Client: A phenylalanine stands out at this site, on a target helix between a lysine and a tyrosine. The target is a DUF424 domain-containing protein from the Asgard group of archaea.

Its sequence: MTVFFMKVIELNNERLVAACDKEVMEMELDSHGVKIKVSPKFYGEELVTQQELLDAVKYCTSANVIGINIIKLLVKYRMIHEDAILWLKNPNKKSEKIGHAILIS

The starting binder, a 74-residue minibinder: MDKFEDKEEAKQFAKQMIFLLKYQIKKSKNKKEVKKLVETLLEEIVILFGEEIIDEEIIEEFGEIVEEVEKIEN

Folding the sequences together gives this model.
Amino acid sequence: MTVFFMKVIELNNERLVAACDKEVMEMELDSHGVKIKVSPKFYGEELVTQQELLDAVKYCTSANVIGINIIKLLVKYRMIHEDAILWLKNPNKKSEKIGHAILIS
Amino acid sequence: MDKFEDKEEAKQFAKQMIFLLKYQIKKSKNKKEVKKLVETLLEEIVILFGEEIIDEEIIEEFGEIVEEVEKIEN
Repeated sequence: MTVFFMKVIELNNERLVAACDKEVMEMELDSHGVKIKVSPKFYGEELVTQQELLDAVKYCTSANVIGINIIKLLVKYRMIHEDAILWLKNPNKKSEKIGHAILIS
Repeated sequence: MDKFEDKEEAKQFAKQMIFLLKYQIKKSKNKKEVKKLVETLLEEIVILFGEEIIDEEIIEEFGEIVEEVEKIEN
């Protein structure tokens, strides 16, 4: 069963979802000179199911997602546009890229 | 409000969000959507991370983003 790290951040009338693949948690990535860390403080330390993630993203104000499977899932359900995904090199698997995207619902 | 306790980590994440925003501006074909995205995310950065992480570097990054968005609208 595929699971994701996820955190819901509520700010006044806004609901922000931060989520990532399990396997990218705590990775340090280079994004064109900017060091990116997939931080559990932002993306959460609790695991959620695919359905819980889709429900949270469906009703969010915005979402910030990073990973491989999470990106494929959200593209499949047309929640993010492929053209808006920032693709980063995967330091552990040169044949695969990690996607980072922000969406507004 | 949910705030980061580590100000350096918060600033690093804000820079990550800013970089992603700059990328999405370059890839966008819809100026209205880009403007909405930029306004929402810049506001979220301030709300999420607090004014304490907003230094001269972050202000300069915000200014660059605003300039790029205005070019799209023209």

How do they meet?

Consultant: Every structure and outcome here is a prediction, with no binding measurements behind it. That phenylalanine is the target's Phe42. The binder's first helix runs past it toward the target's His100 and Leu86, while its second helix crosses strands bearing Leu11, Leu16 and Ile104.

Client: What does p.Gln16Arg do in the binder?

Consultant: The design scores level with the start, which remains the running best. Gln16 lies against the target's Ile36 and Arg16 stays there. Arginine also keeps the contact with His100, adds a hydrogen bond to it and reaches Val34, Leu86 and Leu88, all without evident benefit.

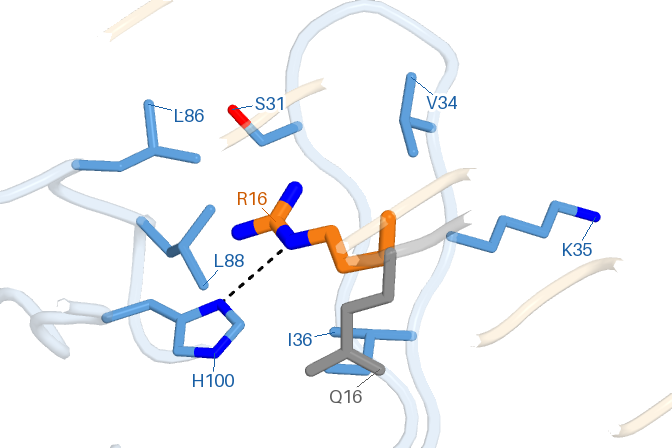
Binder p.Gln16Arg near target Ile36, Leu86 and His100, with the old side chain gray, the new one orange and target residues blue. Dashes in these pictures mark polar contacts in a single prediction; only those that persist from model to model count as bonds in the text.

Client: And p.Asp2Glu?

Consultant: It also scores about the same and is set aside. Loop residue Asp2 only grazes the target's Lys7, and glutamate finds no lasting partner.

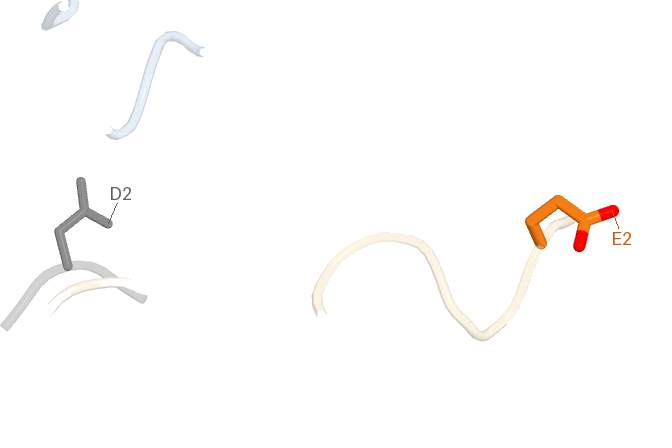
Binder p.Asp2Glu, old binder overlaid on the new pose, with no target residue close enough to draw.

Client: What about p.Phe4Met with p.Glu44Asn?

Consultant: No real difference is expected, so neither stays. Methionine gives up Phe4's contacts with the target's Lys41 and Phe42. On the second helix, Asn44 keeps the hydrogen bond to target Ser62, touches Leu16 and removes a negative charge near Glu14. The changes might offset each other, or both might matter little.

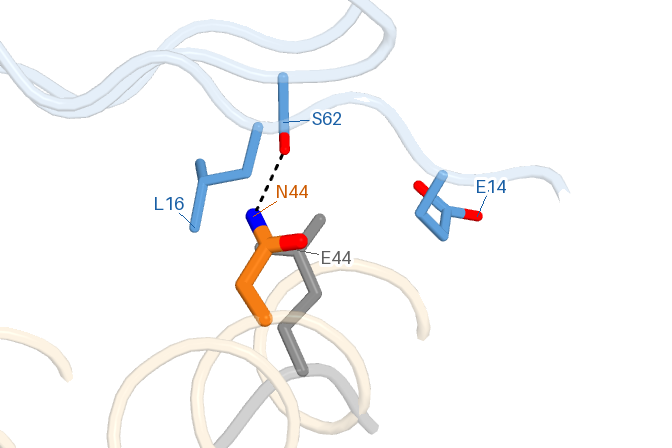
Binder p.Glu44Asn with target Glu14, Leu16 and Ser62.

Client: How does p.Phe19Gln with p.Leu20Ser fare?

Consultant: It scores below the running best and is dropped. On the first helix, Phe19 covers the target's His32, Val34 and Leu86, while Leu20 meets Leu86, His100, Ala101 and Ile102. The variant has no reliable placement. Polar replacements probably cover this largely greasy patch poorly, though their separate effects are unknown.

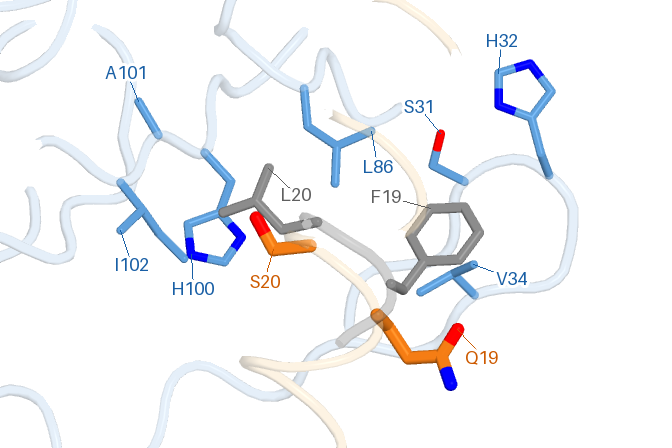
Binder p.Phe19Gln and p.Leu20Ser near target Val34, Leu86 and Ile102.

Client: Suppose we combine p.Phe13Val and p.Leu48Lys.

Consultant: That design is expected to be a far weaker binder and is discarded. Phe13 rests against the target's Phe42 and Tyr43, and Leu48 nestles among Ile9, Leu11, Leu16 and Phe42. The new arrangement is uncertain, but shrinking one hydrophobic partner of Phe42 and charging another plausibly undermines that cluster.

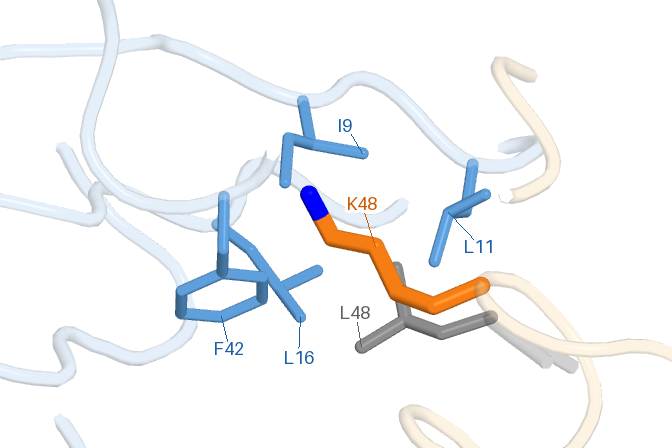
Binder p.Leu48Lys, laid onto the earlier pose, with target Ile9, Leu11, Leu16 and Phe42.

Client: What happens with p.Gln24Glu?

Consultant: It scores below the running best, so glutamine stays. Gln24 hydrogen-bonds to the backbone of target Ala84 and Ile102. The variant cannot be positioned with confidence. Glutamate has a similar shape but is charged and cannot donate a hydrogen bond, which may explain the loss.

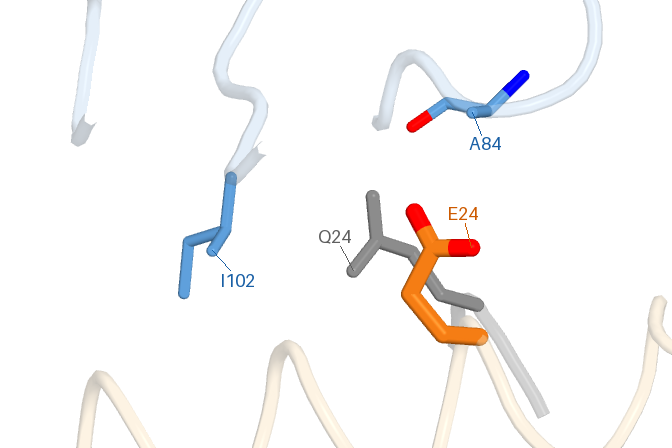
Binder p.Gln24Glu with target Ala84 and Ile102.

Client: And p.Phe49Leu, on the second helix?

Consultant: This design scores above the start and becomes the running best. Phe49 has no consistent target contact, whereas Leu49 meets the target's Phe42, as binder Met17 now does too. The smaller side chain may fit better there, although binder Tyr23 loses a hydrogen bond elsewhere.

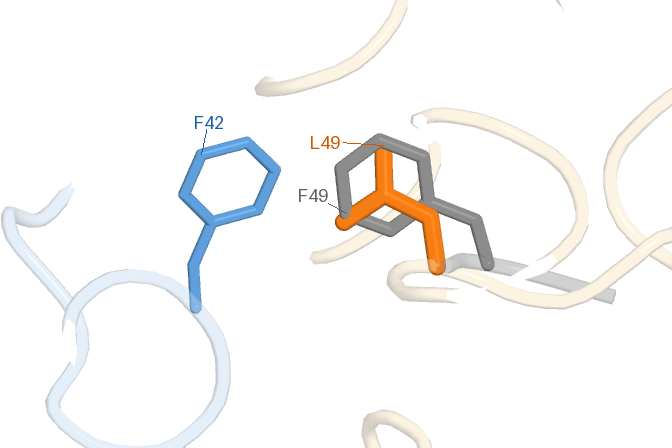
Binder p.Phe49Leu with target Phe42, old binder overlaid on the new pose.

Client: What does p.Glu5Gln bring?

Consultant: A weaker binder is expected, and the change is left out. In the running best, Glu5 forms a salt bridge with the target's Lys41. Neutral glutamine holds no partner, and binder Phe4 also leaves that lysine. The charge seems useful here.

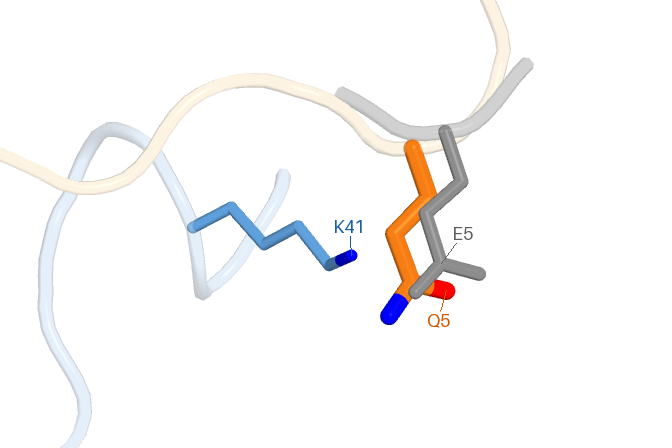
Binder p.Glu5Gln with target Lys41.

Client: How about p.Leu20Met with p.Leu41Asn?

Consultant: The pair scores far below the running best and is rejected. Binder Leu20 sits in the target's Leu86 and Ile102 patch, while Leu41 only brushes Ile102. No dependable complex emerges. Methionine may fit poorly, or polar asparagine may disturb the binder's own helix packing.

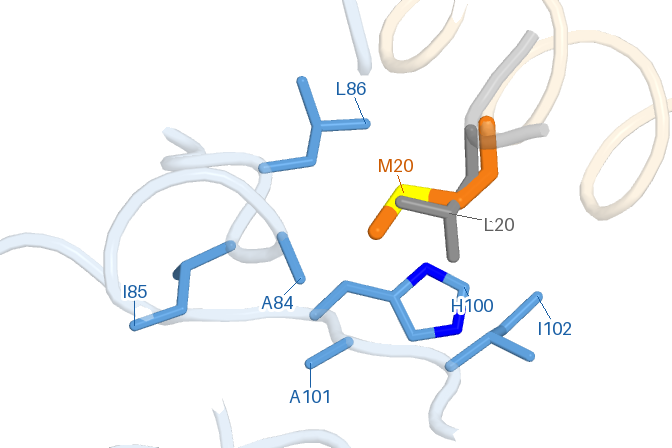
Binder p.Leu20Met near target Leu86, His100 and Ile102.

Client: What of p.Glu43Lys with p.Glu44Gln?

Consultant: This is expected to be a far stronger binder, and both changes enter the running best. Glu43 sits near the target's Glu14, like charge against like, whereas Lys43 forms a salt bridge with it. Glu44 hydrogen-bonds to target Asn64. Gln44 keeps that partner, adds bonds to Ser62 and the Ala63 backbone, and touches Leu16. Both look helpful, but the credit cannot be divided.

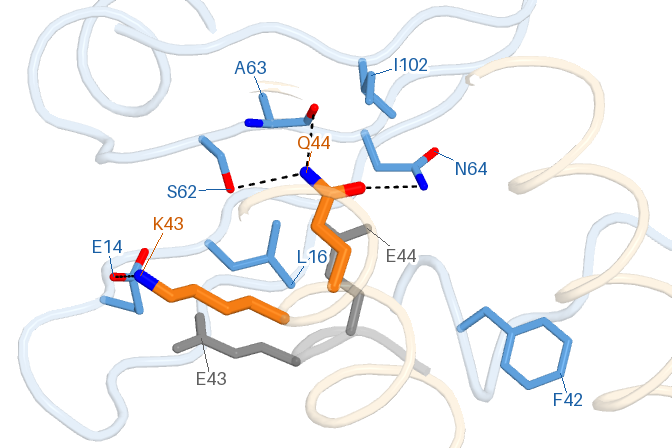
Binder p.Glu43Lys and p.Glu44Gln near target Glu14, Ser62, Ala63 and Asn64.

Client: And p.Ala10Glu together with p.Phe13Asn?

Consultant: The design scores far below the running best, so neither is kept. Glu10 trades alanine's contact with target Phe42 for a salt bridge to Lys41. Phe13 spans the target's Ile36, Phe42, Tyr43 and His100, while Asn13 merely skims that area. The new bridge probably cannot compensate for the missing ring.

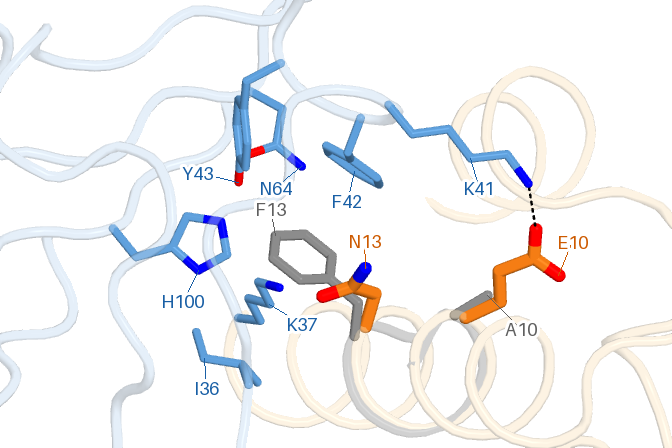
Binder p.Ala10Glu and p.Phe13Asn near target Lys41, Phe42 and Tyr43.

Client: Does p.Gln12Ala matter?

Consultant: It scores on a par with the running best and is not adopted. Gln12 leans on the target's Val34, which alanine hardly reaches, so that contact appears dispensable.

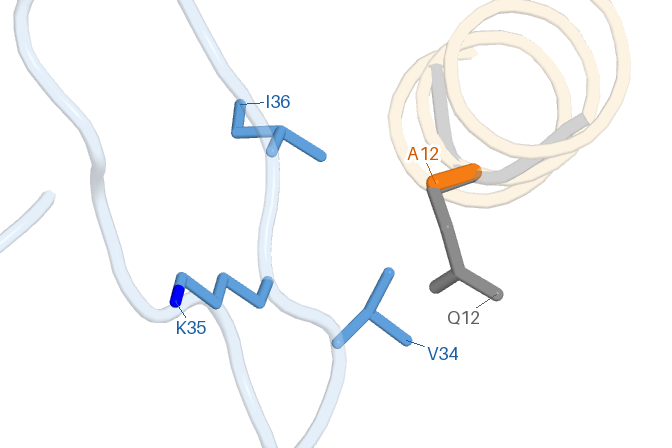
Binder p.Gln12Ala with target Val34, Lys35 and Ile36.

Client: What comes of p.Lys36Phe with p.Gln44Met?

Consultant: A much weaker binder is expected, and both are dropped. Phe36 keeps the lysine's contact with target Ile104 and adds Glu14 and Thr61. Met44 touches Phe42 but loses glutamine's hydrogen bonds to the target's Ser62, Ala63 and Asn64. That loss is a plausible cause, though it is not isolated.

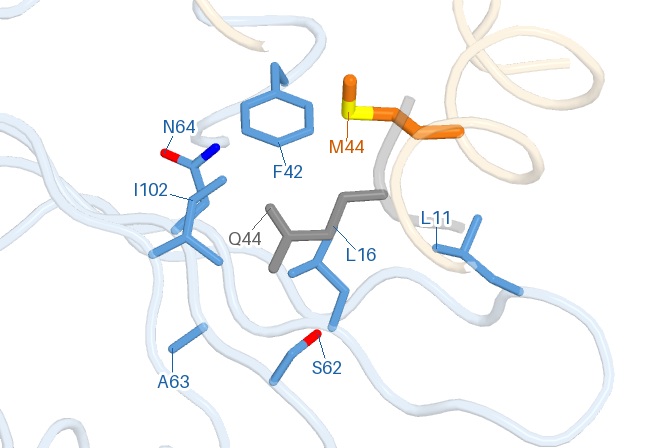
Binder p.Gln44Met near target Phe42, Ser62, Ala63 and Asn64.

Client: And p.Gln44Met paired with p.Gln24Phe?

Consultant: This scores far below the running best too, and is discarded. The binder shifts. Phe24 exchanges backbone hydrogen bonds for contact with the target's Ile102 and Ile104, and Met44 lies against Leu16 and Phe42 without glutamine's bonds. Methionine is common to both losses, which suggests that position 44 needs a polar tip.

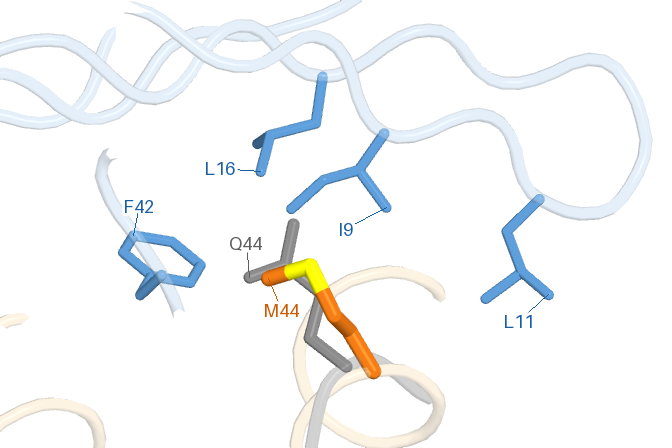
Binder p.Gln44Met near target Leu16 and Phe42, old binder overlaid on the new pose.

Client: What does p.Gln16Glu do?

Consultant: It scores above the running best and takes its place. Gln16 hydrogen-bonds to the target's Ser31 and His100. Glu16 keeps contact with Ile36 but bonds to the backbone of Lys37, and the binder shifts, bringing its Phe13 against target Lys37 and Ser39. A carboxylate accepts backbone hydrogen bonds well, which may explain a gain that arginine does not give.

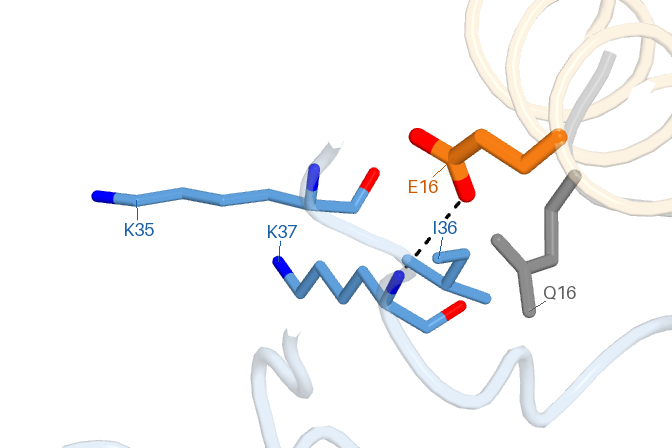
Binder p.Gln16Glu with target Lys35, Ile36 and Lys37, old binder overlaid on the new pose.

Client: How does p.Met17Gln with p.Ile47Tyr turn out?

Consultant: It is expected to be a weaker binder, so the running best stands. Gln17 swaps methionine's contact with target His100 for a hydrogen bond to Asn64. Ile47 touches the target's Ile9, Leu11 and Leu16. Tyrosine leaves Ile9, reaches Glu14 and hydrogen-bonds to Asn12. These contacts alone do not show which change costs more.

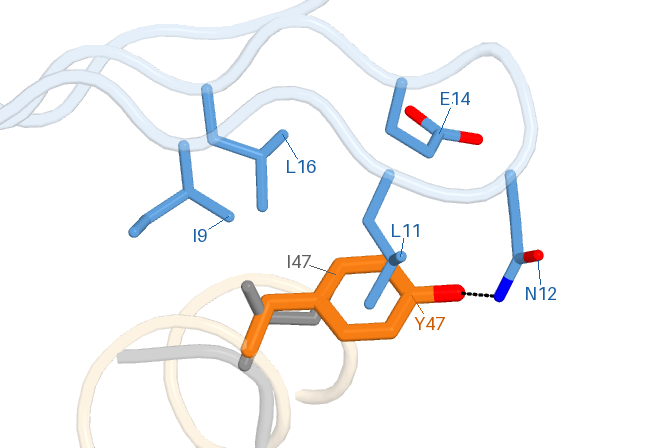
Binder p.Ile47Tyr near target Leu11, Asn12, Glu14 and Leu16.

Client: And p.Ile47Tyr with p.Gln24His?

Consultant: That design scores above the running best, and both changes are carried forward. Gln24 by now touches the target's Leu86 and bonds to the His100 backbone. His24 keeps Leu86, rests against His100 and hydrogen-bonds to its side chain. Tyr47 again trades Ile9 for Glu14, without the Asn12 bond. Since tyrosine appears in both a loss and a gain, its companion changes probably make the difference, and its own worth is unresolved.

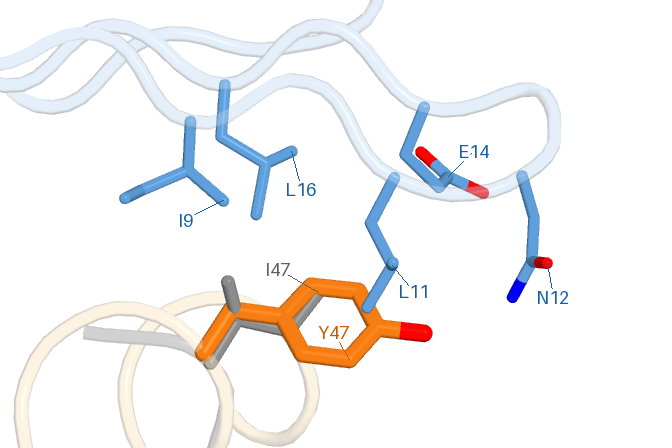
Binder p.Ile47Tyr near target Ile9, Leu11, Glu14 and Leu16.

Client: Which design is best overall?

Consultant: That one, which is expected to be a far stronger binder than the start and has a confidently predicted interface. It carries p.Gln16Glu, p.Gln24His, p.Glu43Lys, p.Glu44Gln, p.Ile47Tyr and p.Phe49Leu.

Its sequence: MDKFEDKEEAKQFAKEMIFLLKYHIKKSKNKKEVKKLVETLLKQIVYLLGEEIIDEEIIEEFGEIVEEVEKIEN

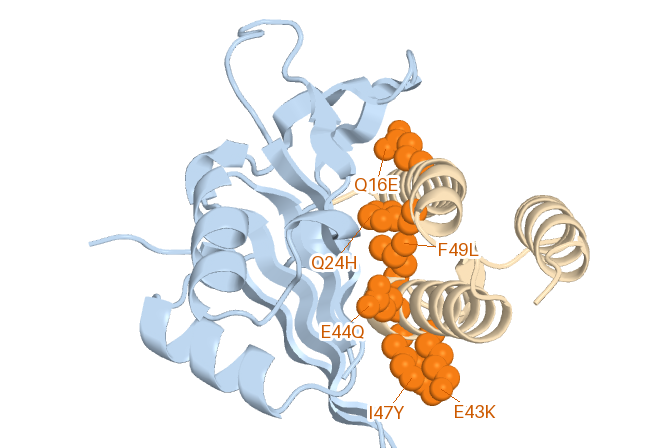
The final complex, target pale blue and binder pale orange, with side chains that differ from the start as orange spheres.

Client: So what does this target want from a binder?

Consultant: The predictions favor hydrophobic cover around the target's Phe42, from an aromatic ring at binder position 13 and leucines at 48 and 49. They also favor keeping binder Phe19 and Leu20 over the target's Val34, Leu86 and His100 region.

Around those patches, they favor well-matched polar groups: a positive charge at binder position 43 facing target Glu14, glutamine at 44 for Ser62, Ala63 and Asn64, glutamate at 16 for the Lys37 backbone, and an acidic group near Lys41. Binder position 24 seems to suit a neutral side chain that can donate a hydrogen bond.

They argue against small or polar replacements in the hydrophobic patches, glutamate at 24, and trading the hydrogen bonds at 44 for greasy contact. Much of this rests on paired changes, so the evidence is firmer for those combinations than for each residue alone.